# Substitutions in a minibinder against ribonuclease VapC

The starting design is a helical minibinder of 63 residues, modelled against ribonuclease VapC from the PVC group. All structures and effects described here are computed predictions of the interface, not measurements.

Target: MIYLDSSYLAKLYIREPGSEEVERWLDARPEQVVCCLHGRLEVFAAFKRQQRAQRLTESHVRAAARRLETEEKAAVFRWLPIDALLMSSACAWMQKLPPSVFLRAADALHLACAADAGLKEIYSHDRHLLAAAAHFGLRGIDIISPKSK

Starting design: MEERFRELLAEFEASTSRERKKEIAAELIALLAVTRPSPDIFAAVRRVIFRAPHDFELRLEAQ

Here is the predicted structure of the unmutated complex.
């Protein structure tokens, strides 16, 4: 399994900086792509953000959402469920996190989900998530070039 | 079933038609909905699905 957070997963459904790099990197890997289920809402929020910024029309957002829905039903990637055990795990990780490390609740849920799935790596473009990953026993990886920004 | 995946993958690589590439990607997605190919074929199918012209189409619609 390859864990992509919502920042990476969204790049597969809307064209933005880094999309081509993520697609090319994924080309060489046969593993199933996974993301925690709350990442679905985060991807839809990313679509809305692009619409609000006038980079996508309503028609484009609907097309991106339909494509995501079609592909999730065909298991092109898979959502990992949110249950009480994961929530407890995420809370326990958060309590152990040093107070100097900034981490939002949704990002902690990604890290806990990846750790609970027995993964060693998590892929993200979020600086705070990447910096916190080691505290969850994970290696945070961003394959997107800083120069492509 | 796996032979059908291979036929569509080969046609995608051979095609120069934007519209035909979109059709092939849609057929591959429909096949994935009803069957599970081997890991190597799955990776190839996913590669085609993400490379198909729908990303270009989204970009054109943004104009």
């Amino acid at each position: 399994m390859i864990y992509l957070d919502s920042s990476y997963l969204a790049k597969l459904y809307i064209r933005e900086p880094g999309s081509e790099e993520v697609e090319r990197w994924l080309d060489a890997r046969p593993e199933q792509v996974v993301c925690c289920l709350h990442g679905r809402l985060e991807v839809f929020a990313a679509f809305k953000r692009q619409q609000r910024a006038q980079r996508l029309t309503e028609s484009h957002v609907r097309a991106a959402a339909r494509r995501l829905e079609t592909e999730e039903k065909a298991a092109v990637f898979r959502w990992l469920p949110i249950d009480a055990l994961l929530m407890s795990s995420a809370c326990a990780w958060m309590q152990k996190l040093p107070p100097s490390v900034f981490l939002r609740a949704a990002d902690a849920l990604h890290l806990a989900c990846a750790a609970d799935a027995g993964l060693k790596e998590i892929y993200s473009h979020d600086r705070h998530l990447l910096a916190a990953a080691a505290h969850f026993g994970l290696r945070g990886i961003d394959i997107i070039s800083p120069k492509s920004k | 079933m796996e032979e059908r995946f291979r036929e569509l993958l080969a046609e995608f690589e051979a095609s120069t038609s934007r519209e035909r590439k979109k059709e092939i990607a849609a057929e591959l997605i429909a096949l994935l909905a009803v069957t599970r190919p081997s890991p190597d074929i799955f990776a190839a199918v996913r590669r085609v699905i993400f490379r198909a012209p729908h990303d270009f189409e989204l970009r054109l619609e943004a104009q």

The binder's third helix makes most of the contact. Its F42 lies against target Q32 and V76, A43 against P30, I49 against E71, and F50 against L12 and V76. Binder R46 touches V76 and hydrogen-bonds to the target backbone at R29 and E31, while R47 does so at D27. On either side, binder A33 meets target A74, H54 bonds to R67, L58 touches H60 and R59 touches R15. Each round modifies the current lead, initially this design, and is compared with it.

## Round 1: A33->S

Binder A33, in helix 2, rests against target A74. Does A33->S confer improved recognition of the target?

No; predicted recognition is essentially unaffected, and alanine stays. Serine only grazes A74, which suggests that this small nonpolar contact contributes little.

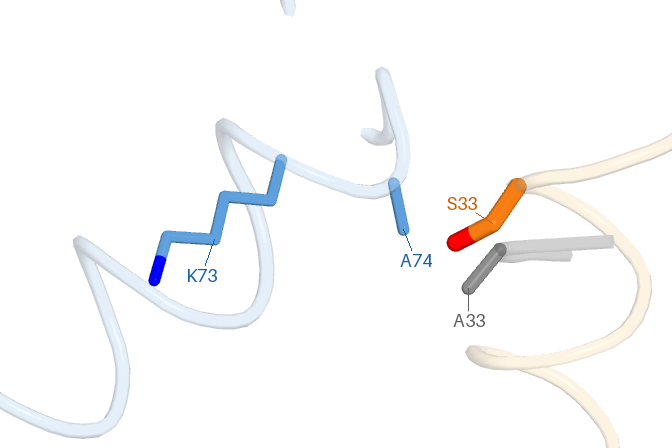
A33->S near target K73 and A74, with the old side chain in gray, the new one in orange and target residues in blue. Only one of the repeated predictions is pictured each time, with dashes for its possible hydrogen bonds; the description keeps to bonds found in a majority of the models.

## Round 2: A33->R

The same alanine facing target A74 now gives way to a long, charged side chain. Is binding impaired by A33->R?

No, predicted binding is preserved, and the current lead stands. Arginine keeps the A74 contact but finds no polar partner, so the site appears to offer room without reward.

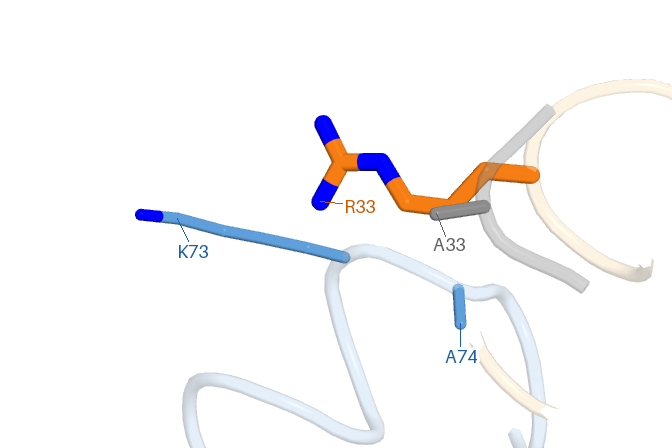
A33->R near target K73 and A74.

## Round 3: L58->M

Binder L58, in helix 4, leans on target H60. Does L58->M strengthen or weaken the complex?

It is predicted to do neither, so leucine remains. M58 touches target H60 and A63, and its backbone hydrogen-bonds to that of R15. Meanwhile binder R47 loses its bond to the target's D27 backbone, perhaps cancelling the gain.

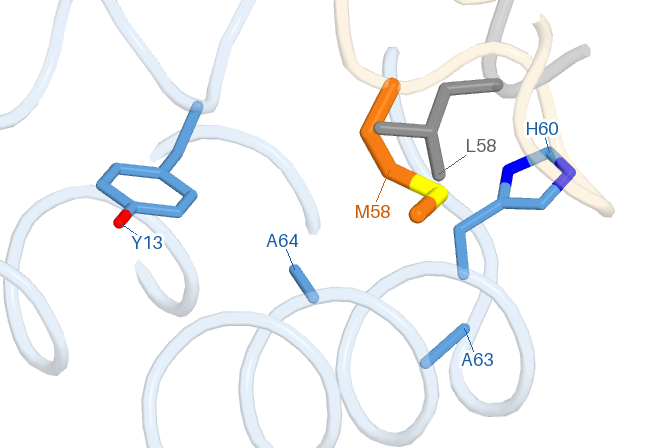
L58->M near target Y13, H60, A63 and A64.

## Round 4: D55->Q

Binder D55, in helix 4, has no lasting contact with the target. Could D55->Q give the binder a tighter hold?

No, the computed hold stays similar, and the substitution is dropped. Glutamine finds no stable partner either. Binder L60 gains contact with target L56 while binder R46 leaves target V76, apparently an even trade.

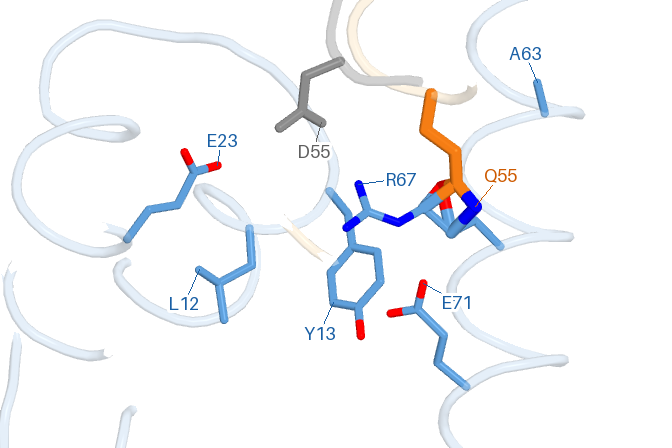
D55->Q near target L12, Y13, E23, A63, R67 and E71.

## Round 5: I29->M

Binder I29, in helix 2, just brushes target T70, E71 and A74. Does I29->M improve recognition?

No; modelled recognition is about the same, and isoleucine stays. The longer, flexible methionine settles against all three residues, but fuller contact with this partly polar surface seems to be worth little in itself.

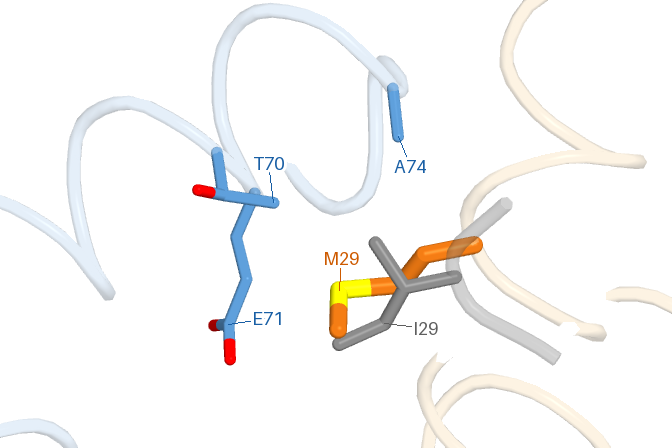
I29->M near target T70, E71 and A74.

## Round 6: L58->E

Binder L58, still against target H60, is exchanged for an acidic residue. Is binding impaired by L58->E?

Not at all; predicted binding is enhanced, and this becomes the current lead. The contacts do not explain why, since E58 has no consistent target partner and binder R46 loses touch with target V76. A negative charge may suit the neighborhood of target R15 and R67 better than leucine or methionine does.

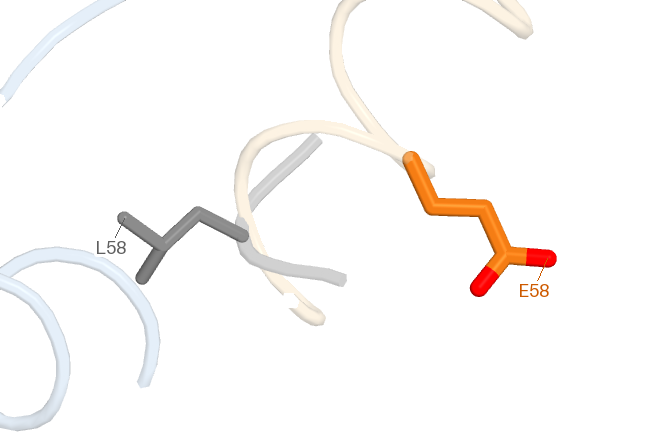
L58->E, with the old binder laid onto the new pose and no target residue close enough to draw.

## Round 7: R47->L

In the current lead, binder R47 of helix 3 lies against target D27. Does R47->L strengthen or weaken the complex?

It greatly weakens the predicted complex and is rejected. The binder can no longer be placed reliably, so no new contacts can be described. Arginine's positive charge probably suits the acidic patch at target E23 and D27, which leucine cannot complement.

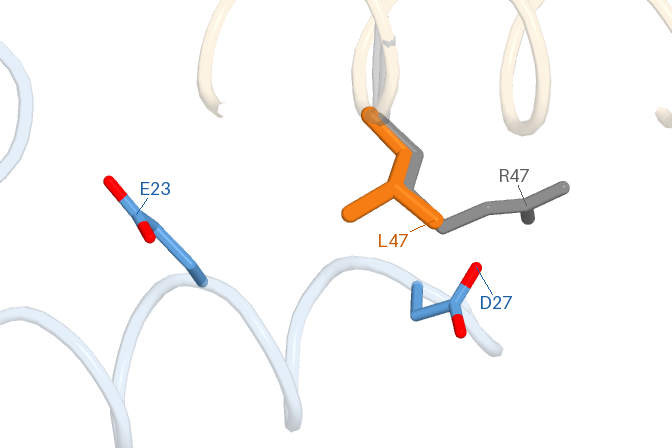
R47->L near target E23 and D27.

## Round 8: F42->Y

The ring of binder F42, in helix 3, sits against target Q32 and V76. Could F42->Y tighten the hold?

No, the predicted hold is looser, and phenylalanine stays. Y42 still touches target Q32 and hydrogen-bonds to it and to the V76 backbone. Binder R36 also bonds to Q32, R46 reaches target V33, and I49 reaches V76. These additions leave the decline unexplained, though the new bonds may not repay the cost of taking a hydroxyl out of water.

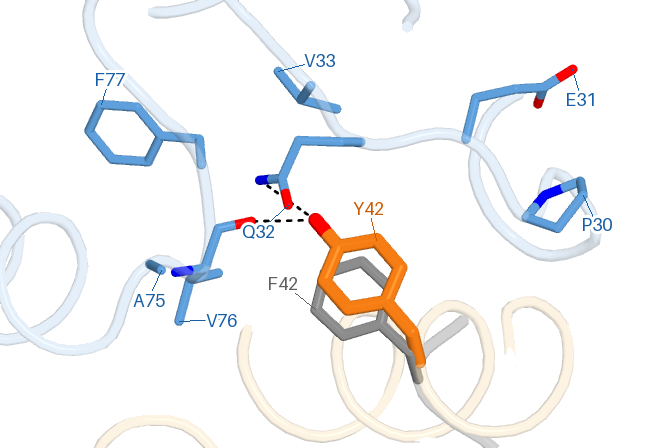
F42->Y beside target P30 to V33 and A75 to F77.

## Round 9: A33->F/D40->M

Binder A33 touches target A74, while D40, in helix 3, skims target P30. Does A33->F/D40->M confer improved recognition?

No; computed recognition hardly changes, and neither substitution is kept. F33 contacts target K73 and A74, and M40 rests on P30. Together they add hydrophobic contact without benefit, though their separate effects are unknown.

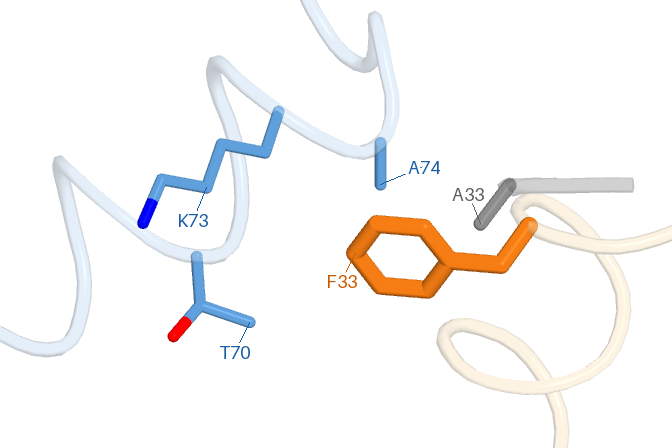
The A33->F substitution near target T70, K73 and A74.

## Round 10: T16->S

Binder T16 occupies a loop and does not engage the target. Is binding impaired by T16->S?

No, it is expected to be preserved, and the current lead is unchanged. Serine does not engage the target either, so the missing methyl group presumably matters little.

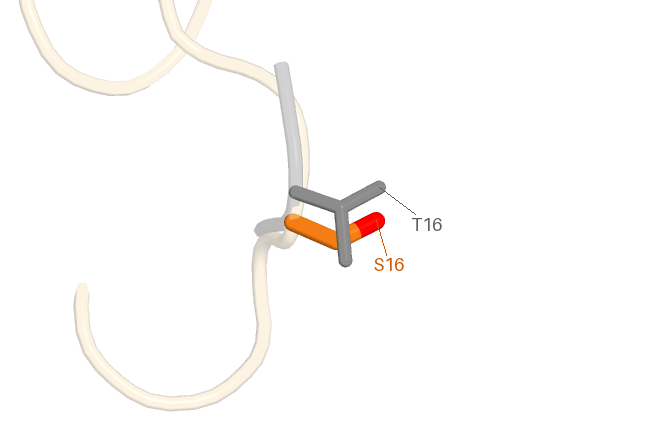
T16->S, with no target residue near enough to show.

## Round 11: F42->A

Binder F42, against target Q32 and V76, is cut back to a methyl group. Does F42->A strengthen or weaken the complex?

It weakens it severely in the prediction, leaving no trustworthy binding arrangement, and is discarded. The ring may fill space at the interface or brace the binder's own helices. Since tyrosine also fares worse, the position seems to need both bulk and a nonpolar tip.

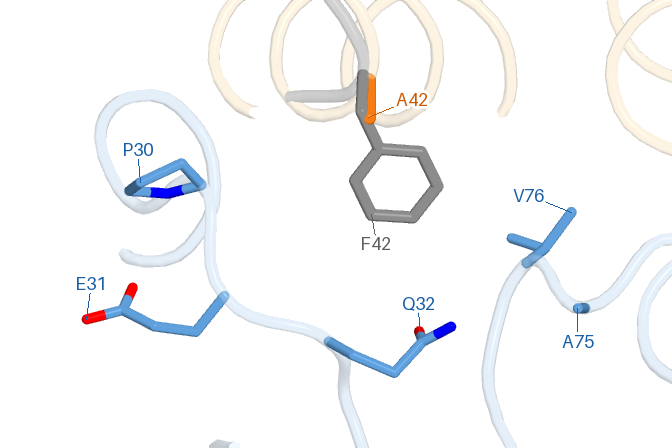
F42->A laid onto the earlier design's pose, near target P30, E31, Q32, A75 and V76.

## Round 12: E13->D/I29->V

Binder E13, in helix 1, has no regular target partner, and I29 lightly touches target T70, E71 and A74. Could E13->D/I29->V give a tighter hold?

Yes, a tighter hold is predicted, and both substitutions enter the current lead. D13 remains unengaged, V29 fits against target T70 and E71, and the backbone of binder I49 gains a hydrogen bond to target R67. The smaller valine may let the binder seat more closely, but neither substitution is tested alone, so neither can take the credit.

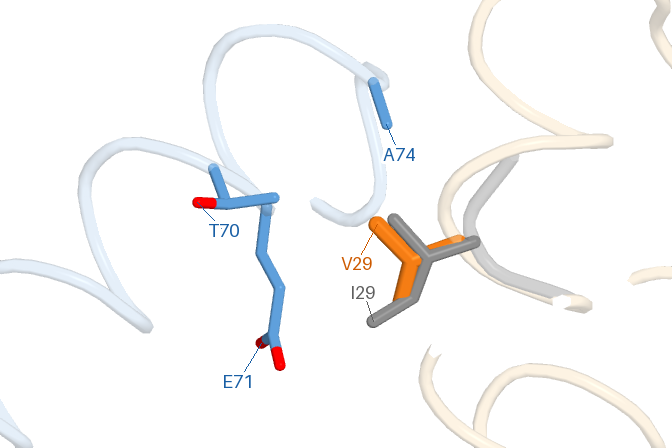
The I29->V substitution near target T70, E71 and A74.

## Round 13: T16->S

Binder T16 is still clear of the target in the updated lead. Does T16->S improve recognition in this setting?

No; predicted recognition is again unaffected, and threonine stays. S16 forms no lasting contact, consistent with a loop position outside the interface.

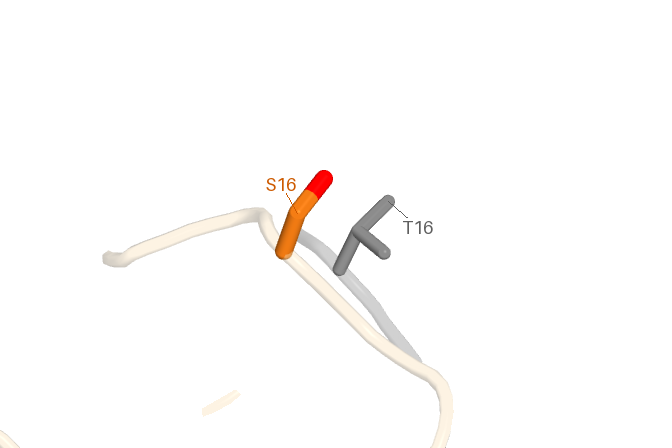
T16->S in the updated lead, with no target residue within drawing range.

## Round 14: F50->H

Binder F50, in helix 3, nestles among target L12, Y13, L26 and V76. Is binding impaired by F50->H?

Yes, predicted binding is impaired, and phenylalanine is retained. H50 keeps touching target L12 and Y13 and hydrogen-bonds to E23, R67, E71 and the L12 backbone, but it leaves L26 and V76.

The whole binder shifts. Its R46 gains contacts with target L26 and V76, and V29 trades E71 for A74, while A33 and A43 lose their partners. The likely lesson is that polar bonds do not make up for a nonpolar ring in this hydrophobic pocket.

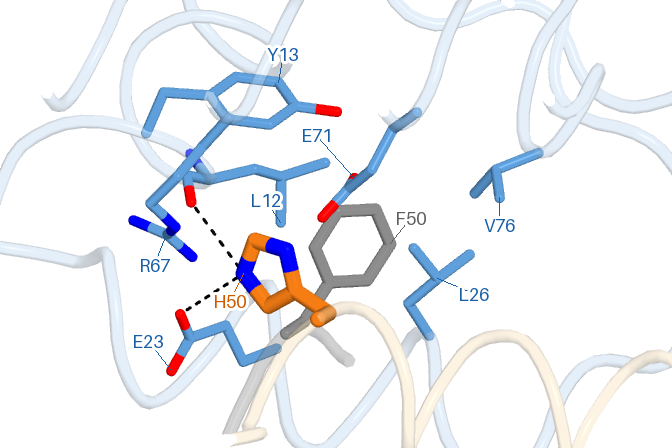
F50->H among target L12, Y13, E23, L26, R67, E71 and V76.

## Round 15: F56->Y

Binder F56, in helix 4, makes no persistent contact with the target. Does F56->Y strengthen or weaken the complex?

It strengthens the modelled complex and joins the current lead. Y56 lies against target H60, A63 and A64 and hydrogen-bonds to R67 and the Y13 backbone, while binder I49 gains contact with target V76. The hydroxyl probably anchors a ring that otherwise has no settled place on the target. At position 42, by contrast, the same addition alters a ring that is already seated.

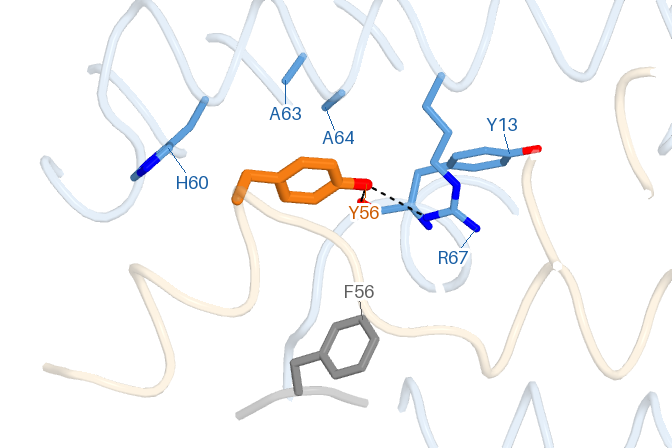
F56->Y near target Y13, H60, A63, A64 and R67, with the old binder laid onto the new pose.

## Round 16: A25->G

Binder A25, in helix 2, has no stable contact with the target. Could A25->G tighten the hold?

Yes, the computed hold is tighter, and glycine is adopted. G25 has no partner either, and binder I49 loses contact with target E71, so the contacts offer no explanation. Glycine usually destabilizes helices, but here it might allow a small adjustment within the binder.

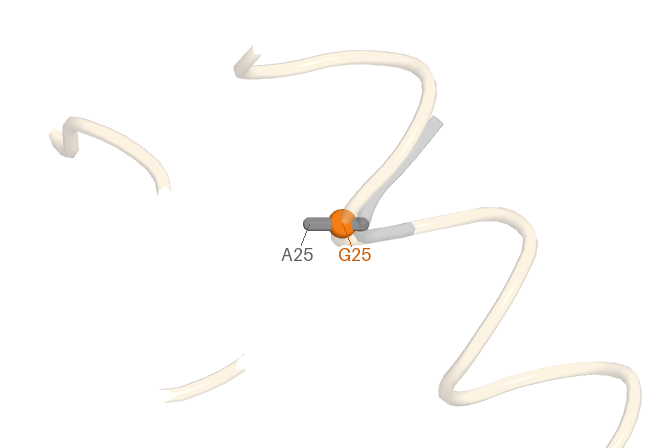
A25->G, with no target residue close enough to appear.

## Round 17: K22->Y

Binder K22, also in helix 2, does not engage the target. Does K22->Y confer improved recognition?

No, predicted recognition worsens, and lysine stays. Y22 gains no target contact, leaving the cause unclear. Replacing a flexible, charged side chain with a bulky ring may affect the binder's own structure.

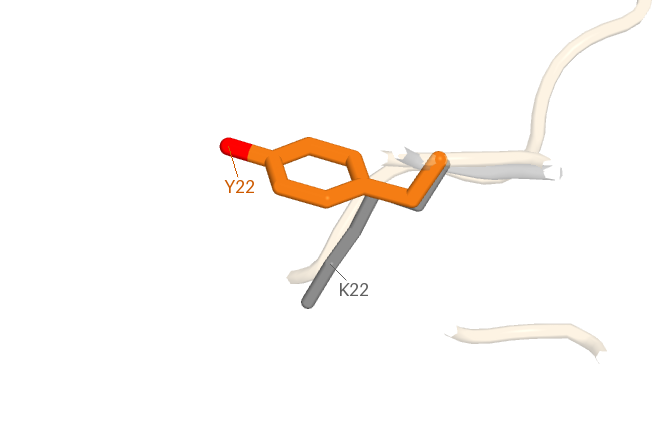
K22->Y, with no target residue near enough to draw.

## What the target wants from a binder

The best design overall comes from round 16 and carries E13->D/A25->G/I29->V/F56->Y/L58->E. Its interface is modelled with confidence, and its predicted binding is far better than that of the starting design.

Final design: MEERFRELLAEFDASTSRERKKEIGAELVALLAVTRPSPDIFAAVRRVIFRAPHDYEERLEAQ

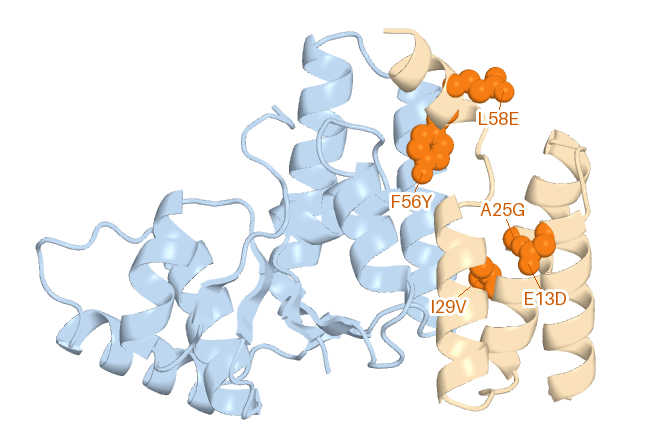
The whole final complex, with the target in pale blue, the binder in pale orange and side chains that differ from the start as orange spheres.

The predictions favor a nonpolar center on helix 3, with binder F50 among target L12, Y13, L26 and V76, and I49 beside V76. They also favor phenylalanine at binder position 42, although its target contacts do not persist in the final model.

Around that center, they favor matched charges and hydrogen bonds. Binder R47 lies against target D27, R51 forms salt bridges with E23 and D27, and R46 bonds to the backbone of R29 and E31. Target R67 is a hub, engaging binder H54, Y56, E57 and the I49 backbone. Binder E57 also pairs with target R15, and L60 covers I14, R15, R55 and L56. Of these binder positions, only 47 and 56 are tested directly, and they prefer arginine and tyrosine respectively.

Glutamate at binder position 58, glycine at 25 and the pairing of D13 with V29 are also favored, for less certain reasons. Positions 16, 33 and 55 tolerate the substitutions tried. The predictions argue most strongly against shrinking F42 or making R47 hydrophobic, and also against polar rings at 42 or 50 and tyrosine at 22. Extra contacts alone are a poor guide: the modelled target favors hydrogen bonds that anchor a loose side chain over those that disturb a well-seated nonpolar one.